# Mutating a minibinder against a YdhG-like protein

The starting design is a 77-residue minibinder set against a YdhG-like domain-containing protein from Gammaproteobacteria.

Target sequence: MSQQELDAWFAAVPVAQQSTLSALRELVKSLQSDVVEEFKWSRPCYSTARGLFCYLQSTRSHATLGFYHGASLVDPEDLLEGTGKEMRHVKVRDAAACASPAIKALLQQAASQ

Starting design: SNERKITLALNAVPEEAVEQFIANLAKAGLEQQDFSLELEDDADLNVTLMIITIPDGIEVSPEAEQVIKDLYEKYKQ

A model of the two together, with the target as the first chain:
Amino acid sequence: MSQQELDAWFAAVPVAQQSTLSALRELVKSLQSDVVEEFKWSRPCYSTARGLFCYLQSTRSHATLGFYHGASLVDPEDLLEGTGKEMRHVKVRDAAACASPAIKALLQQAASQ
Amino acid sequence: SNERKITLALNAVPEEAVEQFIANLAKAGLEQQDFSLELEDDADLNVTLMIITIPDGIEVSPEAEQVIKDLYEKYKQ
Repeated sequence: MSQQELDAWFAAVPVAQQSTLSALRELVKSLQSDVVEEFKWSRPCYSTARGLFCYLQSTRSHATLGFYHGASLVDPEDLLEGTGKEMRHVKVRDAAACASPAIKALLQQAASQ
Repeated sequence: SNERKITLALNAVPEEAVEQFIANLAKAGLEQQDFSLELEDDADLNVTLMIITIPDGIEVSPEAEQVIKDLYEKYKQ
């Protein structure tokens, strides 16, 4: 059920975003051995034993990497956007952004929360 | 950015109701790629904060507006 929905979601994103979202997926899953991928709220969500830490979304213009506790992250390059109490997100425009030390640092912090 | 943000403060909304809401928006012509959705539970206030962001240039039909209103009316405090 969840795996089938995940596969369908990644296949259905805009073609221009498929490499970007695939790169994000691999990066997030590689952060720690206990990362769990689930389909929740109609999108891929990621947790560790400490809880949910990030999710993916797609709009027509860009991929989005969301952080459930984004307000607590150290973000020296000001990548985080959002108006929630704690939720923040980063707009990811291409797969090359996934190699960014800034993106990796945000994810490493989030997975350790 | 000329994004439209719709912020709703709701009583706790079950995950299945959120998924049905997304499906109802699609039936009304606002597909998943037409917006982003942030959902944040605040246990201290017993609320779900729902932030719907619609990029500039995306039209929201009267039917889609009604789907948003129906969710708000059902779960408003």

The binder's second strand runs along the target, with the backbone of L37 hydrogen bonding to target R43 and Q57, and E40 reaching the target's K85 to M87 loop. Its first helix rests on target W41. Binder E3, E15 and D34 form salt bridges with target K91, K40 and R60, respectively.

All structures and outcomes here are computed predictions, untested by experiment.

## P55->E

Binder P55 sits in a loop with no lasting target contact. What does glutamate do here?

Predicted binding improves greatly, and the mutation is kept. E55 lies against target T59 and hydrogen bonds to T59 and S61, including the S61 backbone. Its carboxylate probably suits these donors in a way proline cannot, outweighing contacts lost elsewhere, such as binder E15's salt bridge.

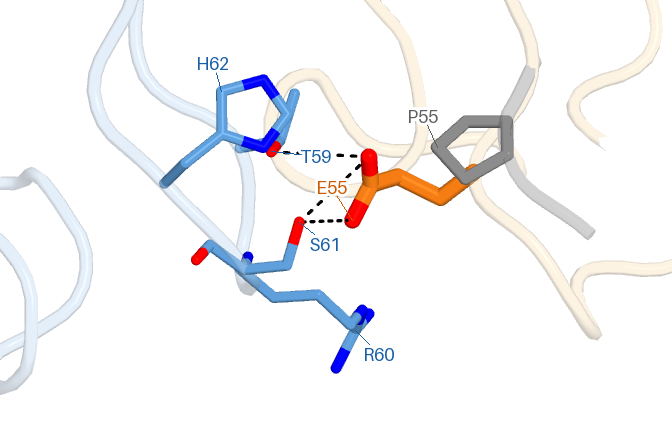
P55->E, with the old side chain gray, the new one orange, and target T59, R60, S61 and H62 blue. Throughout, dashed lines are the polar contacts of just the one model drawn; the discussion ignores those that don't recur across predictions.

## L39->I and E55->K

Binder L39, on the second strand, only grazes target M87, while E55 bonds to target T59 and S61. How do isoleucine and lysine fare in their places?

The pair is expected to hurt badly and is dropped. No reliable bound arrangement emerges, so there are no contacts to read. Lysine cannot accept hydrogen bonds as glutamate does, a plausible cause, though L39->I may contribute.

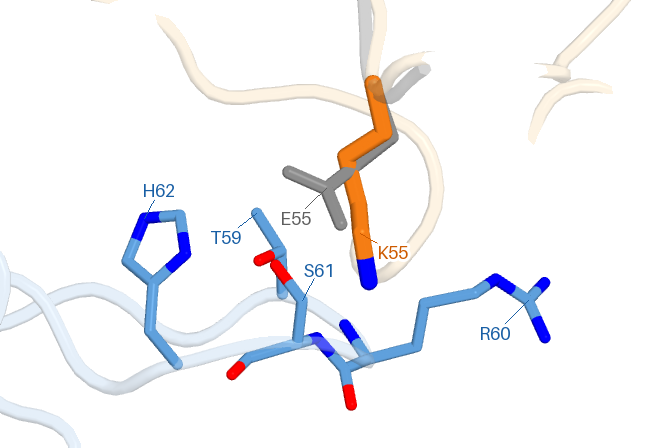
E55->K near target T59 and S61, with the candidate overlaid on the earlier design's pose.

## E3->S

Binder loop residue E3 pairs with target K91. Does swapping its charge for a small hydroxyl matter?

Predicted binding is essentially unchanged, and E3 stays. S3 makes no persistent contact, while binder E15 and E19 regain contacts with target K40 and W41. Either these compensate or the salt bridge to K91 is worth little.

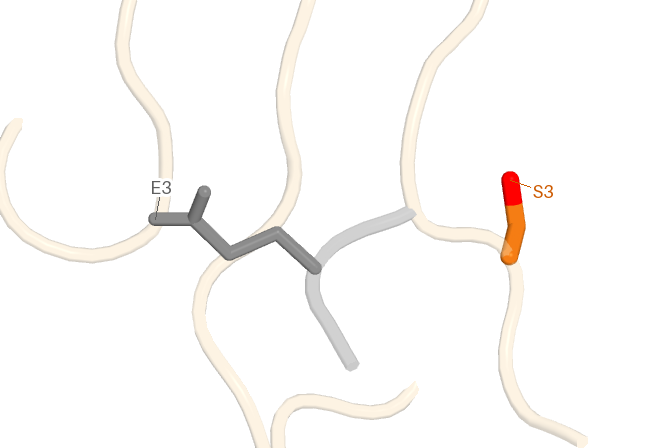
E3->S, with the old binder overlaid on the new pose and no target residue near enough to draw.

## K5->E and E19->N

Binder K5, on the first strand, has no regular partner, and E19, on the first helix, now just brushes target S42. What if both change?

The candidate is predicted to stabilize the complex and becomes the best design so far. E5 rests on target T83 and hydrogen bonds to it, while N19 bonds to the side chain and backbone of target S42. Either could explain the gain, and this candidate cannot separate them.

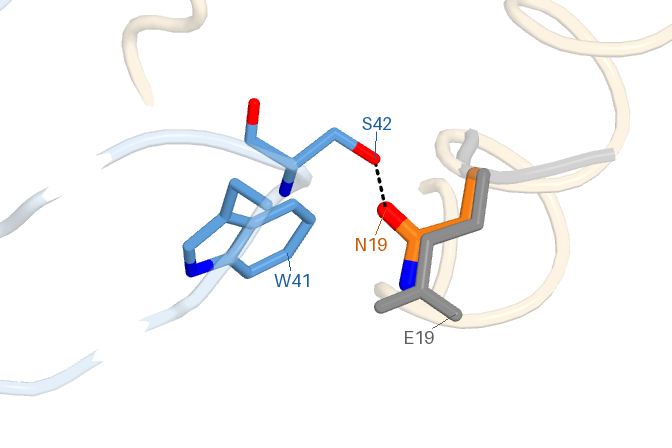
E19->N beside target W41 and S42.

## E40->Y

Binder E40 lies along the target's G84 to M87 loop, hydrogen bonding to the backbone of K85, E86 and M87. How does tyrosine compare?

Predicted binding falls sharply, so E40 stays. Y40 touches target K85 and E86 without the backbone bonds, and binder E5 loses target T83. The ring is probably too bulky to settle against this loop.

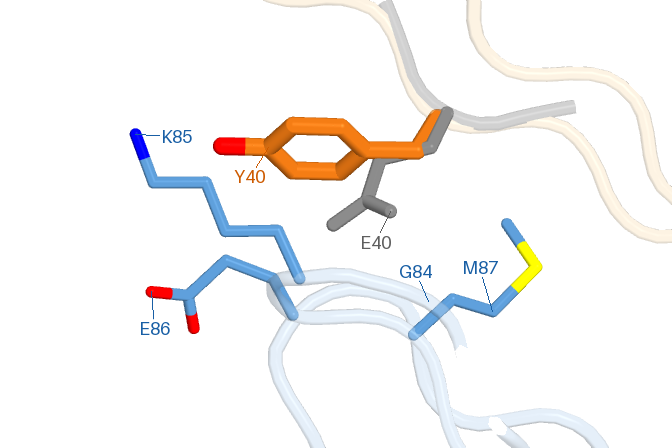
E40->Y at target G84, K85, E86 and M87.

## E5->I

Binder E5 hydrogen bonds to target T83. What happens with isoleucine, whose side chain is nonpolar?

The prediction hardly moves, and E5 is retained. I5 has no lasting contact with the target, which suggests that the bond to T83 contributes little.

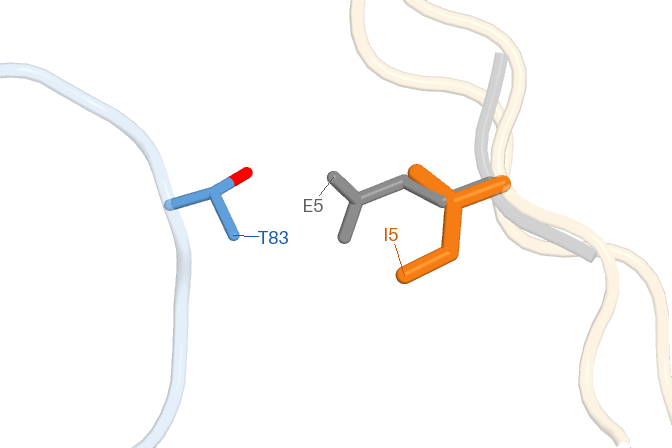
E5->I near target T83.

## Q33->F

Binder loop residue Q33 leans on target P14, T59 and R60, and shares a backbone hydrogen bond with R60. Does an aromatic ring make a difference?

Predicted binding stays level, and the mutation is not adopted. F33 keeps those contacts and adds target A12, V13 and S58. The backbone bond, available to either residue, may matter more than the extra surface covered.

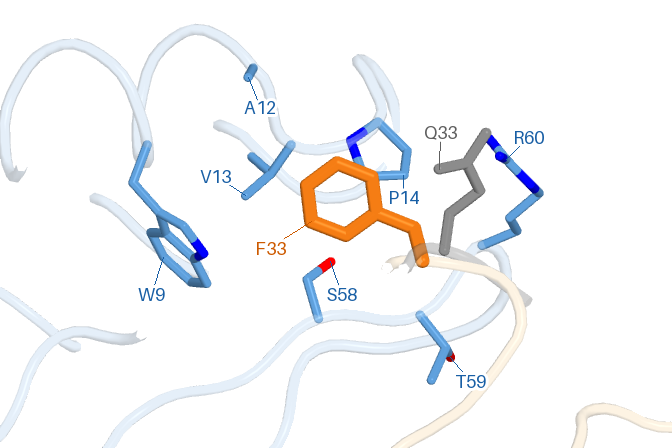
Q33->F among target A12, V13, P14, S58, T59 and R60.

## E40->W

Binder E40 holds the backbone of target K85, E86 and M87. What does tryptophan make of that site?

It is predicted to destabilize the complex severely and is set aside. W40 lies against target M87 alone, with the hydrogen bonds gone. As with tyrosine, a large ring seems a poor match for the loop.

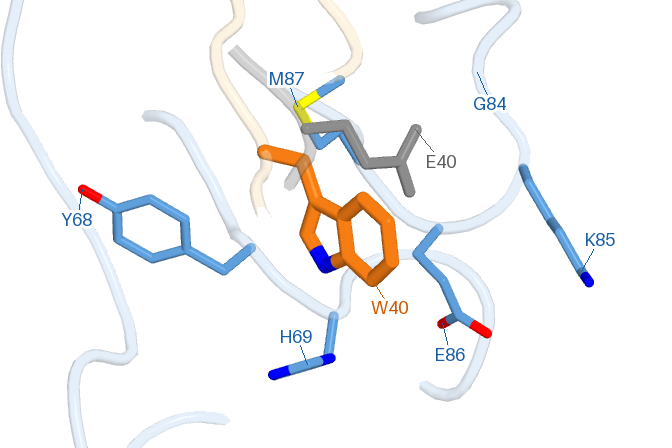
E40->W with target Y68, H69 and the G84 to M87 loop.

## E15->W

On the binder's first helix, E15 rests against target K40 and W41 and hydrogen bonds to the W41 backbone. How does tryptophan fare here?

Predicted binding is much reduced, so E15 remains. W15 only skims target W41, and binder E40 slips off target E86. A backbone donor next to a lysine probably favors a carboxylate over a big neutral ring.

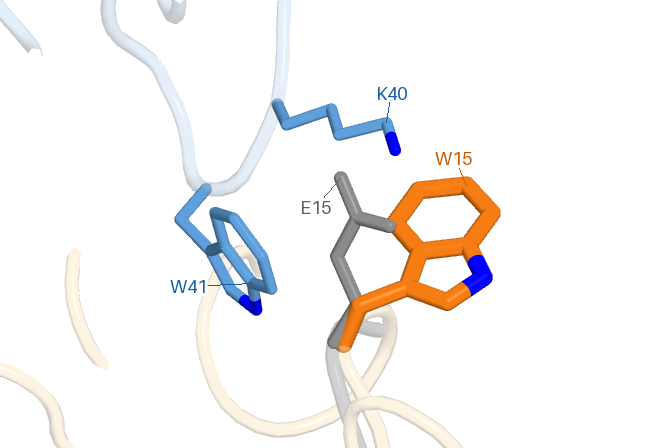
E15->W beside target K40 and W41.

## E5->K

Binder E5 contacts target T83. What if it reverts to the starting lysine while binder N19 stays?

This is expected neither to help nor to hurt, and the best design so far keeps E5. K5 does not hold on to T83. Since the reversal costs so little, the earlier paired gain most likely comes from E19->N, whose amide can both donate and accept hydrogen bonds at target S42.

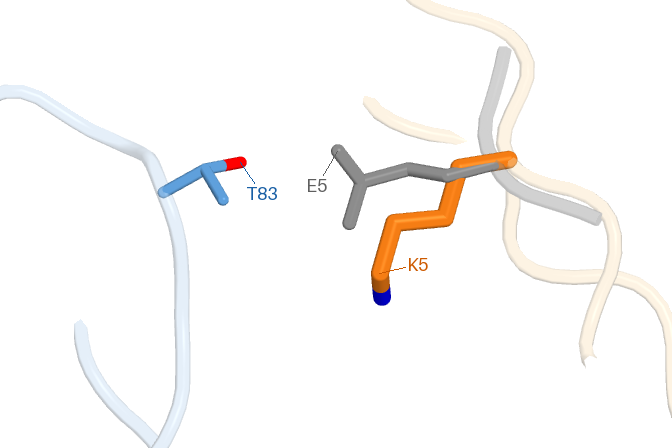
E5->K near target T83.

## E15->W and L37->N

Binder E15 engages target K40 and W41, and the backbone of binder L37 bonds to target R43 and Q57. What comes of combining tryptophan at 15 with asparagine at 37?

Predicted binding is reduced, and neither is kept. The binder shifts: W15 touches K40 and W41 without the hydrogen bond, and N37 bonds only to R43. Binder L10 and N19 gain target W41 and F39, while binder E3 and E5 lose their partners. Removing E15's carboxylate probably costs again, but the shift obscures each mutation's share.

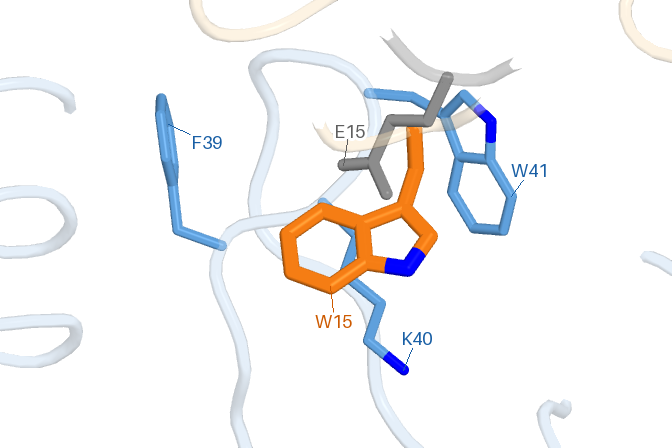
E15->W with target F39, K40 and W41.

## E38->G and E65->K

Binder E38, on the second strand, touches target M87 and hydrogen bonds to target H89, while E65, on the second helix, has no stable contact. What do glycine and lysine do there?

Together they leave predicted binding about where it was and are not carried forward. G38 only grazes target Y55 and M87, and K65 stays free. E38's contacts appear dispensable, unless the mutations offset each other.

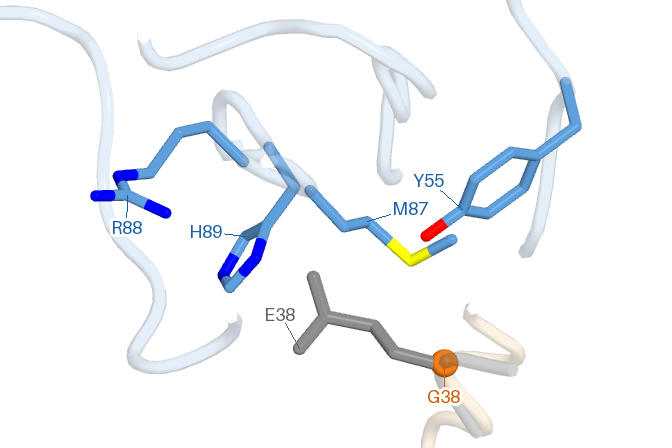
E38->G near target Y55, M87, R88 and H89.

## I22->V and S36->L

Binder I22, on the first helix, lightly touches target W41 and S42, and S36, on the second strand, brushes target Q57 and T59. Does reshaping both matter?

No clear change is predicted, so neither is adopted. V22 settles on target S42, L36 meets target Q57, T64 and H89, and binder Q32 gains hydrogen bonds to target W9 and S42. Leucine may earn little on such a polar surface.

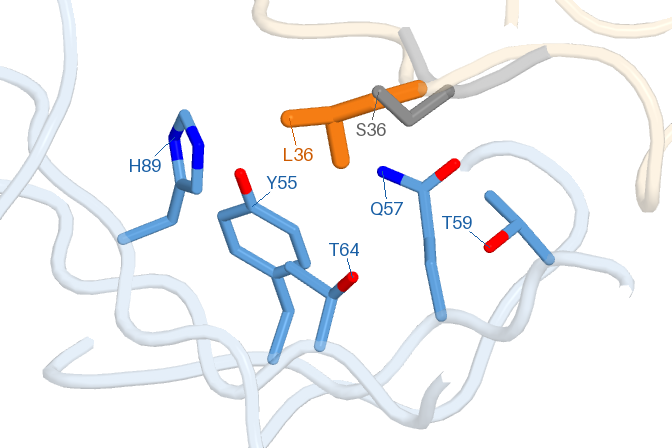
S36->L among target Y55, Q57, T59, T64 and H89.

## E5->S and Q32->I

Binder E5 bonds to target T83, and loop residue Q32 makes glancing contact with target W9, S42 and S58. How do serine and isoleucine compare?

They are predicted to destabilize the complex strongly and are discarded. S5 still bonds to T83 and I32 skims target T59, but the binder moves. Its Q33 loses target P14, T59 and the R60 backbone bond, and its E3 nears the like-charged target E81. Position 5 tolerates other changes, so Q32->I is the likelier cause, though it is not tested alone.

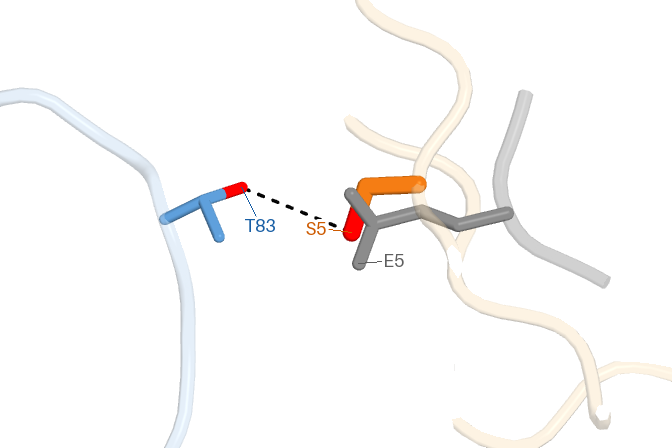
E5->S near target T83.

## D41->L

On the binder's second strand, D41 scarcely reaches the target's W41. What happens when leucine replaces it?

The mutation is expected to help and joins the best design so far. L41 nestles against target W41 and Y68, and binder E15 recovers its salt bridge with target K40. Those aromatic rings likely prefer a nonpolar neighbor to a charge that is costly to take out of water.

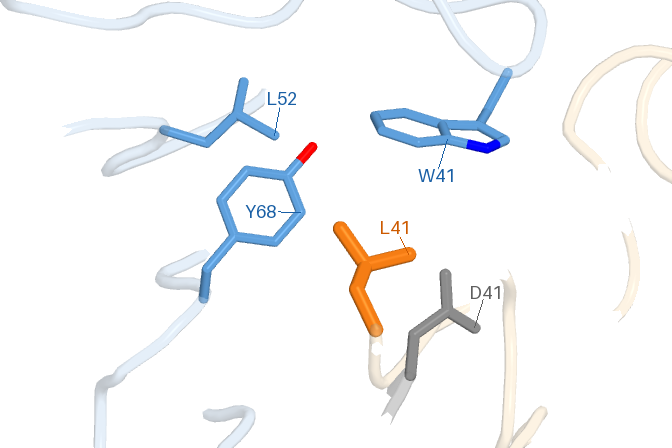
D41->L with target W41, L52 and Y68.

## E40->K and L41->Q

Binder E40 bonds to the target's K85 to M87 backbone, and L41 sits on target W41 and Y68. What if they become lysine and glutamine?

Predicted binding drops steeply, and both are rejected. K40 only brushes the loop, Q41 keeps W41 but loses Y68, and binder E5 and E38 come off target T83 and M87. A long positive side chain probably suits neither the backbone NH groups nor nearby K85, and glutamine may undo leucine's gain as well.

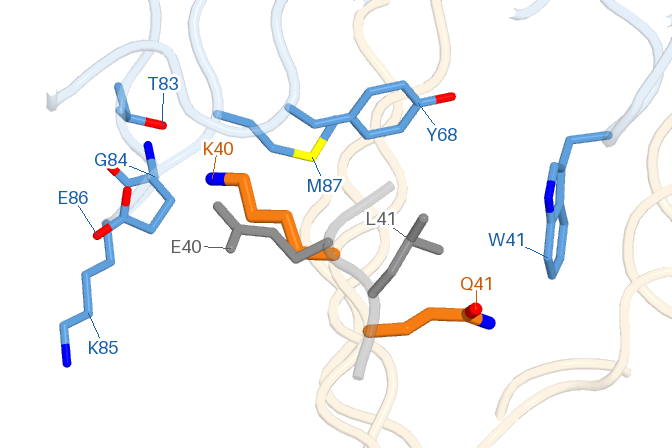
E40->K and L41->Q with target W41, Y68 and the T83 to M87 loop.

## E40->G

Binder E40 meets target K85, E86 and M87. What does removing its side chain altogether do?

Predicted binding is roughly unchanged, and E40 stays. G40 hardly touches target M87, but binder L49 and I51 now close against that methionine, perhaps making up for the missing hydrogen bonds. So the losses with tyrosine, tryptophan and lysine probably reflect the side chain introduced, and not simply the absence of glutamate.

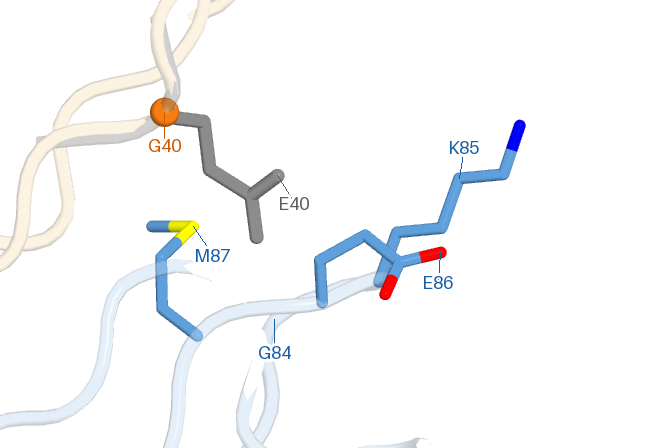
E40->G at target G84, K85, E86 and M87.

## L45->K

Binder L45, on the third strand, lies just within reach of target W41 and L52. How does lysine do?

The complex is predicted to be about as stable, and L45 is retained. K45 rests on both residues. Its long hydrocarbon stem can plausibly stand in for leucine while the charged tip stays in water.

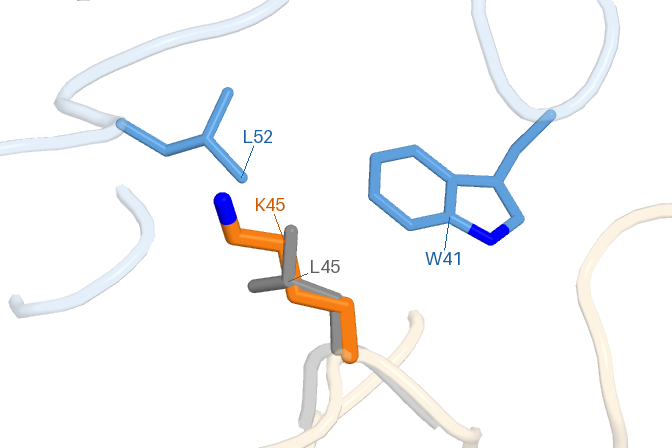
L45->K beside target W41 and L52.

## S36->I

Binder S36 has only faint contact with target Q57 and T59. What does isoleucine, a common strand residue, bring?

Predicted binding holds steady, and the mutation is left out. I36 reaches target H62, T64 and H89, and binder L45 settles on target W41. However, binder E55 loses its bond to the target S61 backbone and binder E3 approaches target E81, so gains and losses may cancel.

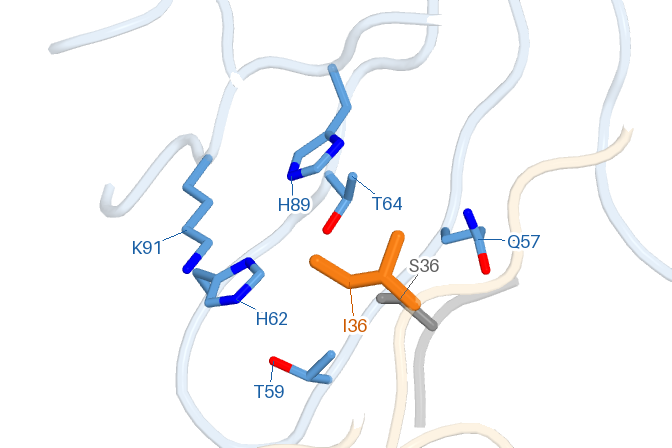
S36->I among target Q57, T59, H62, T64 and H89.

## The best design: K5->E, E19->N, D41->L and P55->E

With these mutations, predicted binding is greatly improved over the start, and the interface is modelled with confidence.

Final sequence: SNEREITLALNAVPEEAVNQFIANLAKAGLEQQDFSLELELDADLNVTLMIITIEDGIEVSPEAEQVIKDLYEKYKQ

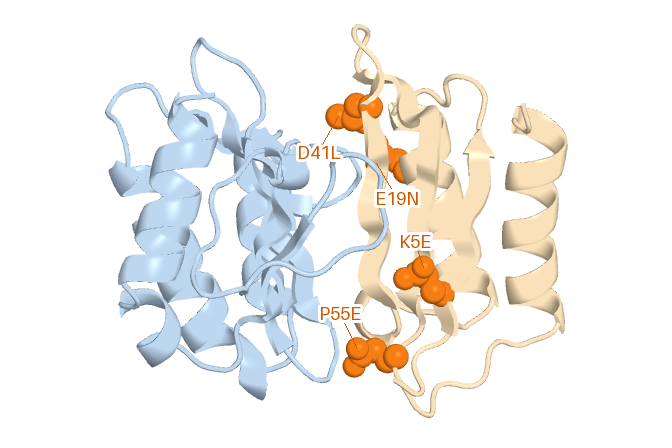
The whole final complex, with the target pale blue, the binder pale orange and side chains that differ from the start as orange spheres.

## What this target wants from a binder

The predictions favor a binder held by backbone hydrogen bonds, from its L37 to target R43 and Q57 and from its Q33 to target R60. Around that frame, they favor nonpolar side chains on target W41: binder V18, L39 and L41, the last also reaching target Y68.

At the target's loops, they favor polar partners. Glutamate at binder position 55, facing target T59 and S61, gives the largest predicted gain. Glutamate at 15 suits target K40 and W41, and asparagine at 19 appears to suit target S42. Binder position 40 takes glutamate against the target's K85 to M87 backbone, though glycine does about as well.

The predictions disfavor large aromatic rings at binder position 40 and tryptophan at 15. Lysine at 40 or 55 and isoleucine at 32 are also suspect, though each appears only alongside another mutation. Binder positions 3, 5, 33, 36 and 45 tolerate the single mutations tried, and added contact at 33, 36 or 45 brings no predicted gain. Matching the chemistry of each target patch seems to count for more than covering extra surface.